# Substitutions in a minibinder for a Gemella colicin D immunity domain protein

Target, a colicin D immunity protein domain-containing protein from Gemella: MDPMIEKMFNDNLLNFKIIVELVDYLRVKYGEEPSFTFACFKNGLNTEQTEDLLIFYSDITDEIATEDIHLLDRNLLIEKTKEKIPNLTDDNKIGEIVESYINCCFLLKDK

Starting binder, 86 residues: SREQRRRRQRVRKEIQRLEALFIRLSRALKQPNPDYEEVATLLEQIISTLERAIANADDEYAREVFEAILANSQENLALIQARIRS

A model of the two together, with the target as the first chain:
Amino acid sequence: MDPMIEKMFNDNLLNFKIIVELVDYLRVKYGEEPSFTFACFKNGLNTEQTEDLLIFYSDITDEIATEDIHLLDRNLLIEKTKEKIPNLTDDNKIGEIVESYINCCFLLKDK
Amino acid sequence: SREQRRRRQRVRKEIQRLEALFIRLSRALKQPNPDYEEVATLLEQIISTLERAIANADDEYAREVFEAILANSQENLALIQARIRS
Repeated sequence: MDPMIEKMFNDNLLNFKIIVELVDYLRVKYGEEPSFTFACFKNGLNTEQTEDLLIFYSDITDEIATEDIHLLDRNLLIEKTKEKIPNLTDDNKIGEIVESYINCCFLLKDK
Repeated sequence: SREQRRRRQRVRKEIQRLEALFIRLSRALKQPNPDYEEVATLLEQIISTLERAIANADDEYAREVFEAILANSQENLALIQARIRS
């Protein structure tokens, strides 16, 4: 691997780990919802599937202002999740994953 | 306050966008022949997202984290842009 590319790749891995730690810090300090990643793990998703959903949900929610996230069509997210992970057919598991992501978009009260 | 809660919500959305961008950047850098223009574009998006997160941050530790990642991202953007021009 080109040394410049290797440096950037390693920097990006560390930055990602730091952001994950920041999320946990904010969760503990401000009383946030359970981890989206844990919801994916609990429902049988592997790393690639979890990453694919993160990208997908981020792309969809990026077009919606933070104050308007409550207008997000949950049924559309469920339908699209089934398309991206065709082996996950349990509607309850899909719903839990989708709701976990939506809840992580909102900062909860400290208590 | 309501405004502080809204700022924290904006920061949370920016963090989720950063996570997605970091995954995309890792995937782009792992390609056998990375597309340097794609890498540069992703780094620019990461920088823009970090700038918004910093602007809305009301937590000192979070701001420090965003600023550190911003500085690293700017350094890497400069490196890739120099390679594109060479």

The site is mostly helical. Binder helix 1 runs from the target loop around Cys105, past acidic Asp62, Asp59 and Glu51, to a nonpolar patch of Ile5, Met8 and Phe9. Binder helix 3 follows the target from Tyr25 to Met4.

All structures and binding outcomes here are computer predictions, with nothing measured. Each design is made from and compared with the incumbent, the best design so far, which is initially the starting binder.

## 1. A20T + L29F

Q: For binding to the target, is A20T + L29F an upgrade or a downgrade?

A: Neither; a predicted sideways move. Binder Thr20 keeps alanine's contact with target Ile55 and adds Ser58. Binder Phe29 covers the same target patch as leucine, suggesting that either nonpolar side chain suits it. The incumbent stays.

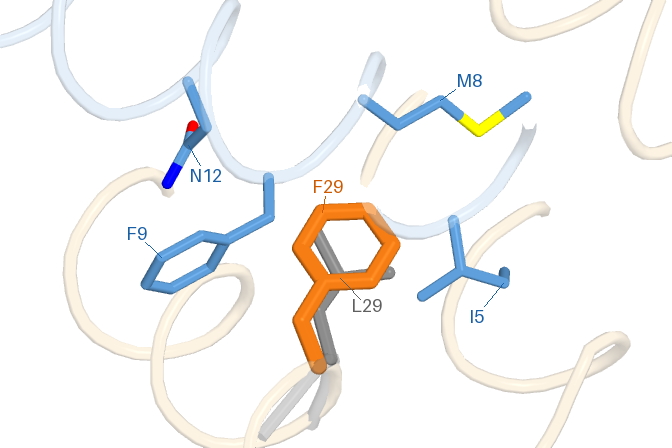
L29F beside target Ile5, Met8 and Phe9, with the old side chain gray, the new one orange and target residues blue. Each close-up shows one of several predicted models, with close polar atoms joined by dashes; only those that persist from model to model count as bonds in the text.

## 2. R12H + I69H

Q: What happens to binding when the binder carries R12H + I69H?

A: Predicted binding probably stays level. Binder His12 touches target Leu107 but gives up arginine's salt bridge to Glu32 and hydrogen bond to the Cys104 backbone. Binder His69 gains a hydrogen bond to the backbone of target Asn15, which may compensate. Neither is kept.

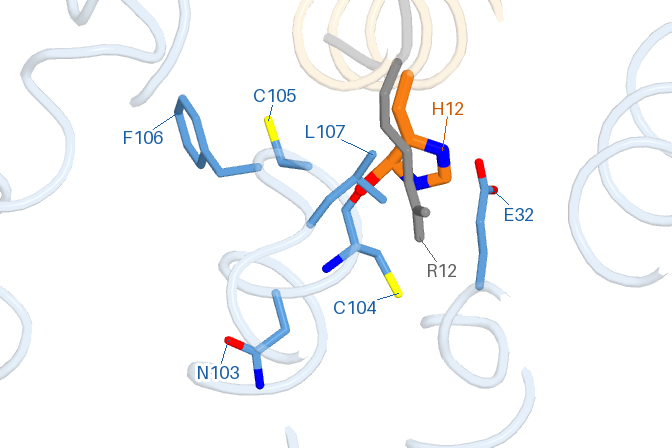
R12H near target Glu32, Cys104 and Leu107.

## 3. R27K + E75L

Q: Would R27K + E75L make this binder worse at binding or better?

A: Neither, by prediction. Binder Arg27 pairs with target Glu51 and Asp52, whereas lysine reaches only Asp52. Binder position 75 hardly meets target Lys7 as either glutamate or leucine. The incumbent stands.

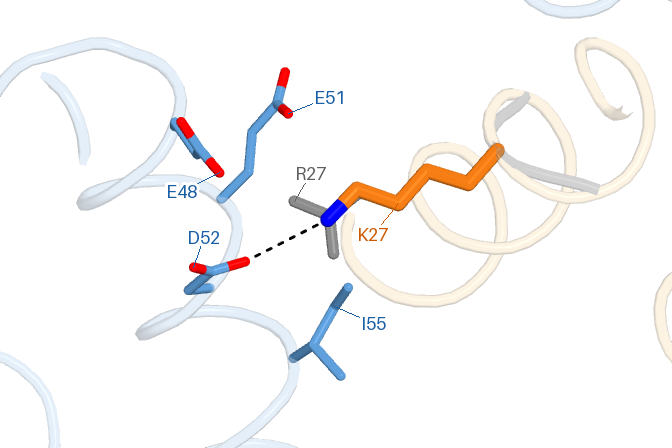
R27K near target Glu51 and Asp52.

## 4. K30A

Q: Is the K30A design an upgrade or a downgrade?

A: Neither; modelled binding moves sideways. Binder Lys30 rests against target Phe9, while alanine only grazes it, so that contact seems to contribute little. Lysine stays.

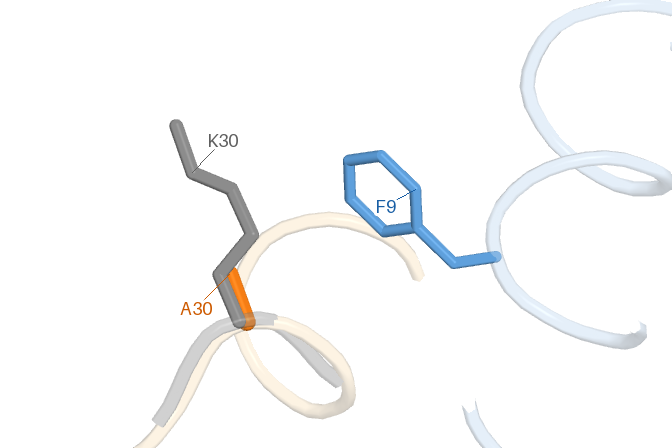
K30A beside target Phe9.

## 5. K13R

Q: What happens to binding with K13R?

A: It is expected to stay level. Like lysine, binder Arg13 hydrogen-bonds to the target backbone at Thr61 and Ile64. It also bonds to target Thr66 and touches Cys105, yet these additions bring no clear benefit, and it is not adopted.

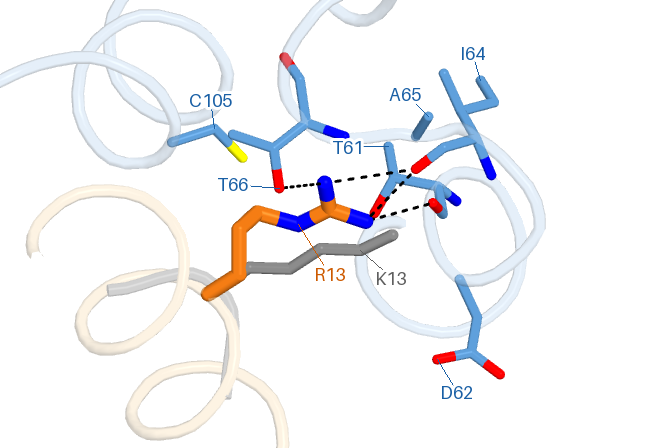
K13R among target Thr61, Ile64, Thr66 and Cys105.

## 6. Q9R + L79E

Q: Would Q9R + L79E make binding worse or better?

A: Neither, as computed. Binder Arg9 trades glutamine's contact with target Leu107 for Leu108 and a salt bridge to Asp110. Binder Glu79 largely loses leucine's packing against target Met4, Lys7 and Met8. Gain and loss may cancel, and the incumbent remains.

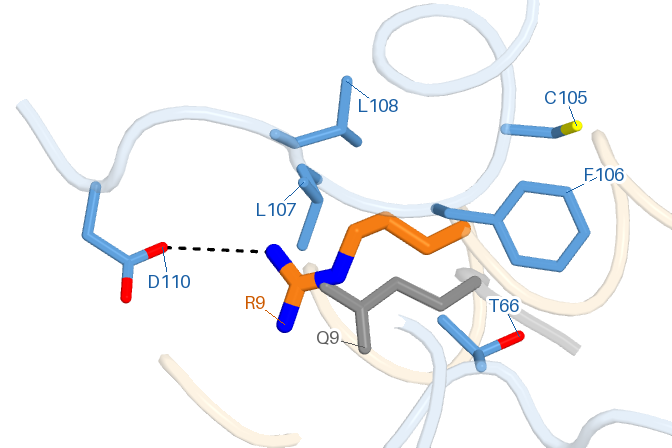
Q9R near target Leu107, Leu108 and Asp110.

## 7. R17H

Q: For binding, is R17H an upgrade or a downgrade?

A: A sideways move in the prediction. Binder His17 still lies against target Asp62, with a hydrogen bond replacing arginine's salt bridge. A polar partner may be enough for this carboxylate. Arginine stays.

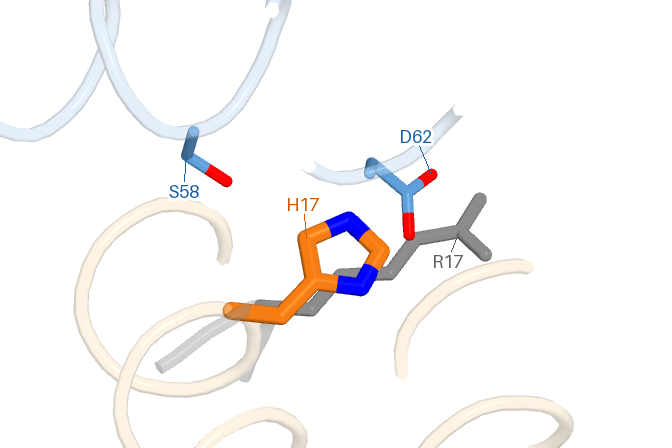
R17H beside target Ser58 and Asp62.

## 8. F66W + N76M

Q: What happens when the binder carries F66W + N76M?

A: Modelled binding probably holds steady. Binder Trp66 covers target Ile19 and Leu22, as phenylalanine does. Binder Met76 loses asparagine's hydrogen bonds to target Lys7 and Asp11 but lies against Met8 and Asp11, so those bonds appear dispensable in this pairing. Neither substitution is retained.

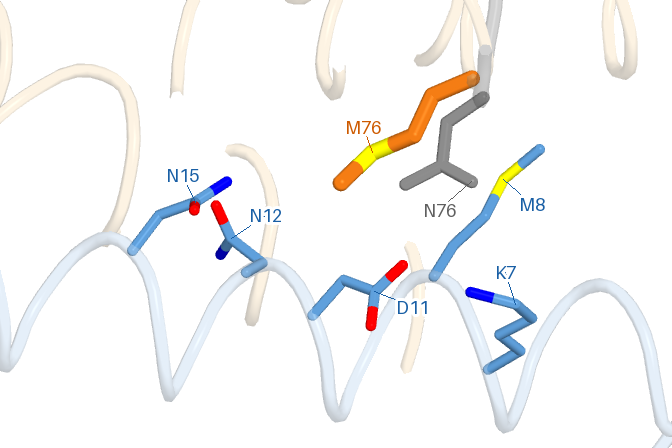
N76M near target Lys7, Met8 and Asp11.

## 9. R12F + Y61H

Q: Hypothetically, would R12F + Y61H worsen binding or improve it?

A: Neither is predicted. Binder Phe12 exchanges arginine's polar bonds for packing against target Leu26, Arg27, Tyr30 and Leu107, perhaps an even trade. Binder His61 keeps tyrosine's contact with target Tyr25 but loses Leu22. The incumbent is unchanged.

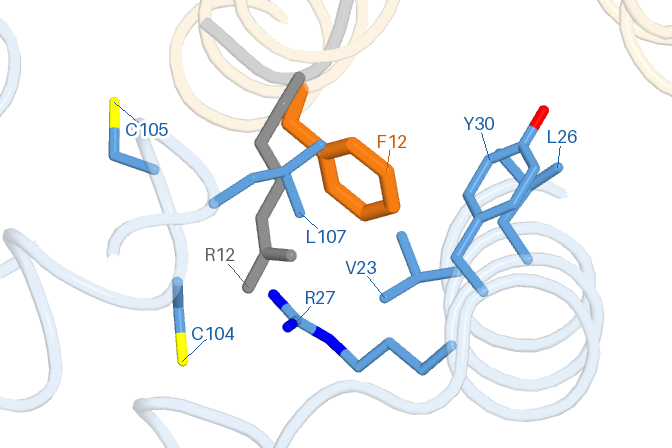
R12F among target Leu26, Arg27, Tyr30 and Leu107.

## 10. I80Y + R83K

Q: Is I80Y + R83K an upgrade or a downgrade?

A: Neither; computed binding is about the same. The larger binder Tyr80 reaches target Met4 as well as Met8. Binder Lys83 still touches target Met4 but lacks arginine's salt bridge to Asp2. Both are set aside.

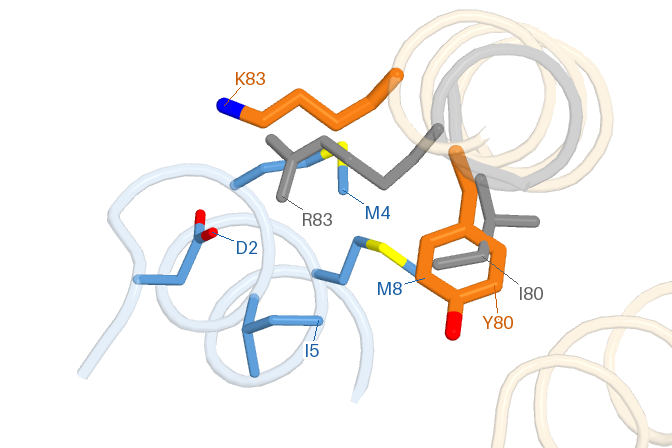
I80Y + R83K near target Asp2, Met4 and Met8.

## 11. L25Y + L29Y

Q: How does binding respond to L25Y + L29Y?

A: It probably stays level, according to the prediction. Binder residue 25 shifts from target Asn12 to Met8. Binder Tyr29 keeps leucine's nonpolar contacts and adds hydrogen bonds to target Asn12 and the Met8 backbone. Meanwhile binder Phe22 loses its hold on target Asn12, possibly offsetting these gains. Both leucines stay.

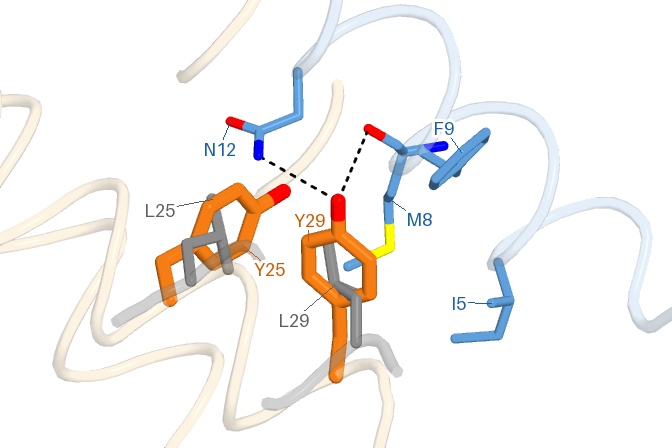
L25Y + L29Y beside target Ile5, Met8, Phe9 and Asn12.

## 12. K30A + V65A

Q: Would K30A + V65A make binding worse or better?

A: Neither, as modelled. Binder Ala30 again falls nearly out of reach of target Phe9, and binder Ala65 only brushes target Leu22, where valine sits snugly. Since K30A alone is neutral, valine's extra bulk seems to matter little too. The incumbent holds.

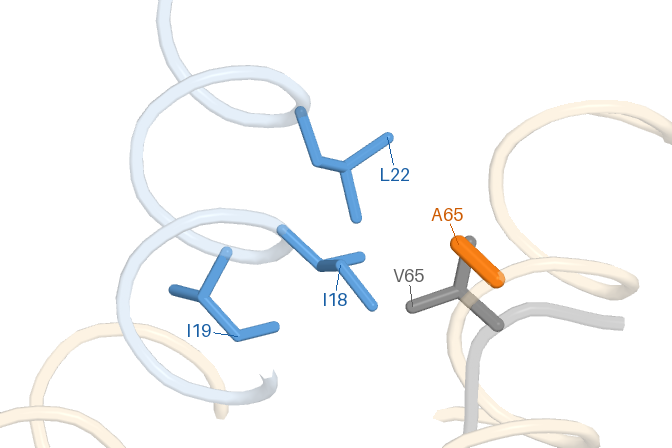
V65A near target Ile18, Ile19 and Leu22.

## 13. L18E + R24K

Q: For binding, is L18E + R24K an upgrade or a downgrade?

A: A predicted upgrade. Binder Glu18, like leucine, scarcely reaches target Ile19, and binder Lys24 preserves arginine's contact with target Ile55 and salt bridge to Asp59. The gains lie nearby: binder Arg17 adds bonds to target Ser58 and Asp59, and binder Ala20 meets target Leu54. The smaller lysine may let its neighbors settle closer, though neither substitution is tested alone. This design becomes the incumbent.

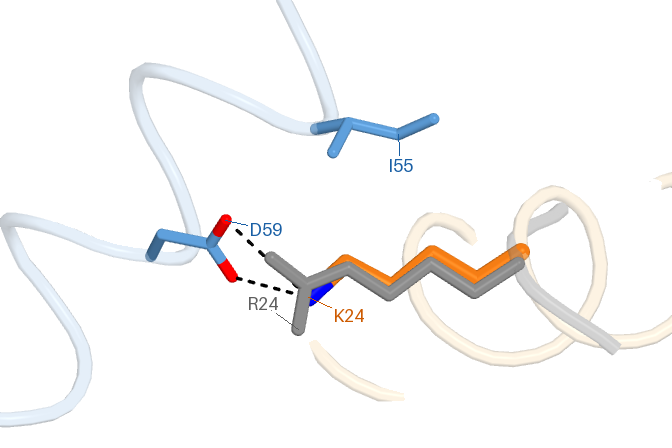
R24K beside target Ile55 and Asp59.

## 14. E19K + F22M

Q: What happens to binding when the binder carries E19K + F22M?

A: Predicted binding probably improves. Binder Lys19 still lies against target Phe16 and Ile19. Binder Met22 retains phenylalanine's contacts with target Asn12, Asn15, Phe16 and Ile19. Farther away, binder Gln9 gains contacts with target Cys105 and Phe106, while binder Ser26 loses its hydrogen bond to target Asn12.

The unchanged local contacts do not explain the result. Flexible methionine might fit better, or lysine might suit the target's net negative charge. Both pass into the new incumbent.

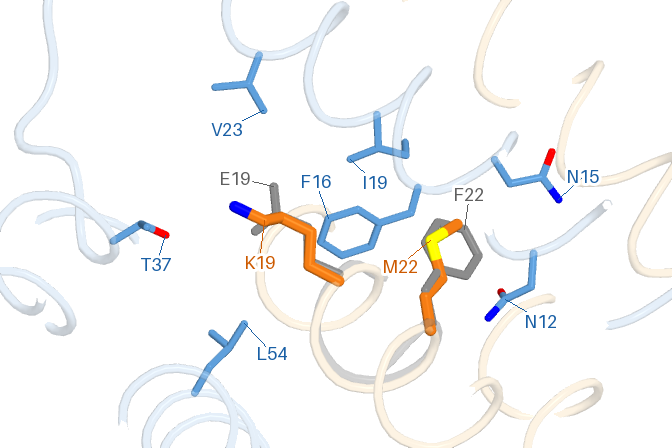
E19K + F22M near target Asn12, Asn15, Phe16 and Ile19.

## 15. E18L

Q: Would E18L make this binder worse at binding or better?

A: Better, by prediction. In the incumbent, binder Glu18 now rests against target Ile19, which the restored leucine only skims. Removing a charge from beside a nonpolar residue may help. Elsewhere, binder Arg6 and Arg10 gain contacts with target Leu107 and Thr66, respectively. The result hints that R24K drives the gain in design 13, although the surrounding sequence differs. Leu18 is carried forward.

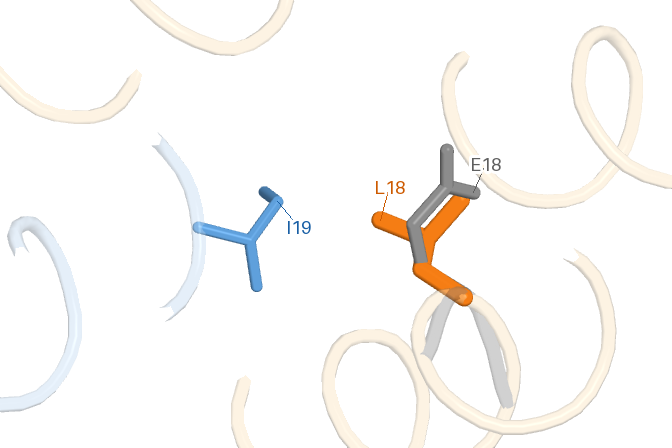
E18L beside target Ile19.

## 16. A20L + N76W

Q: Is A20L + N76W an upgrade or a downgrade?

A: A large predicted downgrade. Binder Leu20 keeps alanine's contact with target Ile55 but exchanges Leu54 for Ser58. Binder Trp76 lies against target Met8, Asp11 and Asn12, without asparagine's hydrogen bonds to Lys7 and Asp11. Binder Arg6 and Gln9 also lose contacts with target loops.

Earlier designs tolerate binder Thr20 and Met76, the latter also lacking those hydrogen bonds, so excess bulk at either or both positions is a plausible cause. The incumbent stays.

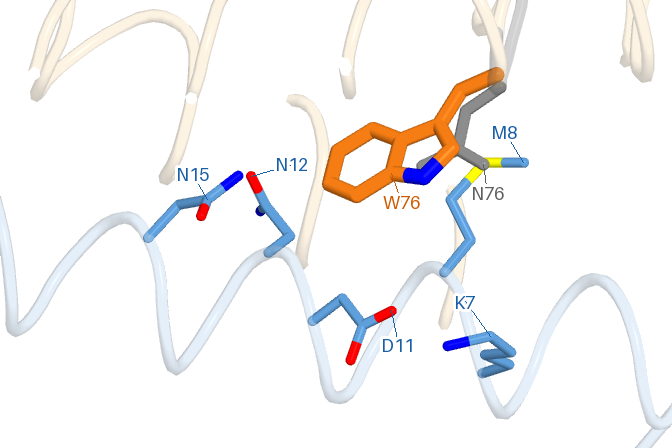
N76W among target Lys7, Met8, Asp11 and Asn12.

## The overall best design

Design 15 is predicted to bind far better than the start, and its interface is modelled with confidence. Its net substitutions are E19K + F22M + R24K.

Final sequence: SREQRRRRQRVRKEIQRLKALMIKLSRALKQPNPDYEEVATLLEQIISTLERAIANADDEYAREVFEAILANSQENLALIQARIRS

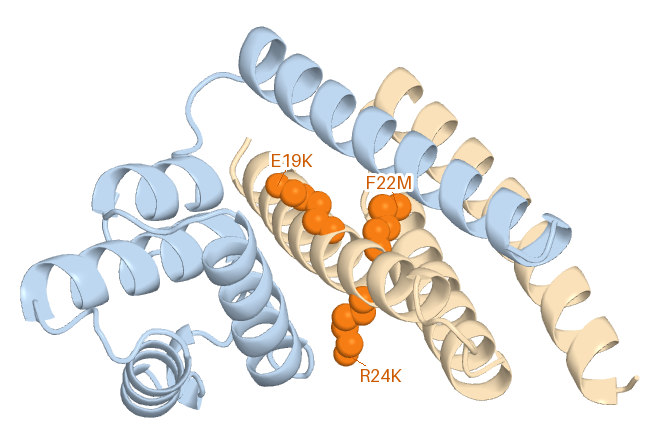
The final complex, with the target pale blue, the binder pale orange and side chains that differ from the start as orange spheres.

## What this target wants from a binder

The predictions favor a helix 1 with a nonpolar center and positively charged flanks. Binder Ala20, Met22 and Ile23, with the stem of Lys19, cover target Phe16, Ile19, Leu54 and Ile55. Binder Arg17, Lys24 and Arg27 face the acidic stretch of target Glu51, Asp52, Asp59 and Asp62. At one end, binder Gln9 and Lys13 donate hydrogen bonds to target loop backbones. At the other, binder position 29 accepts leucine or an aromatic ring against target Ile5, Met8 and Phe9.

On helix 3, binder Phe66 and Ile69 supply nonpolar cover around target Ile19, while binder Asn72 and Asn76 provide polar partners for target Asp11. Binder positions 12, 30, 65 and 75 appear permissive.

The predictions favor keeping Lys19, Met22 and Lys24 together, avoiding glutamate at binder position 18, and avoiding the bulky combination of Leu20 and Trp76. Extra contacts at a substituted position do not reliably improve predicted binding, so each substitution is best judged across the whole interface.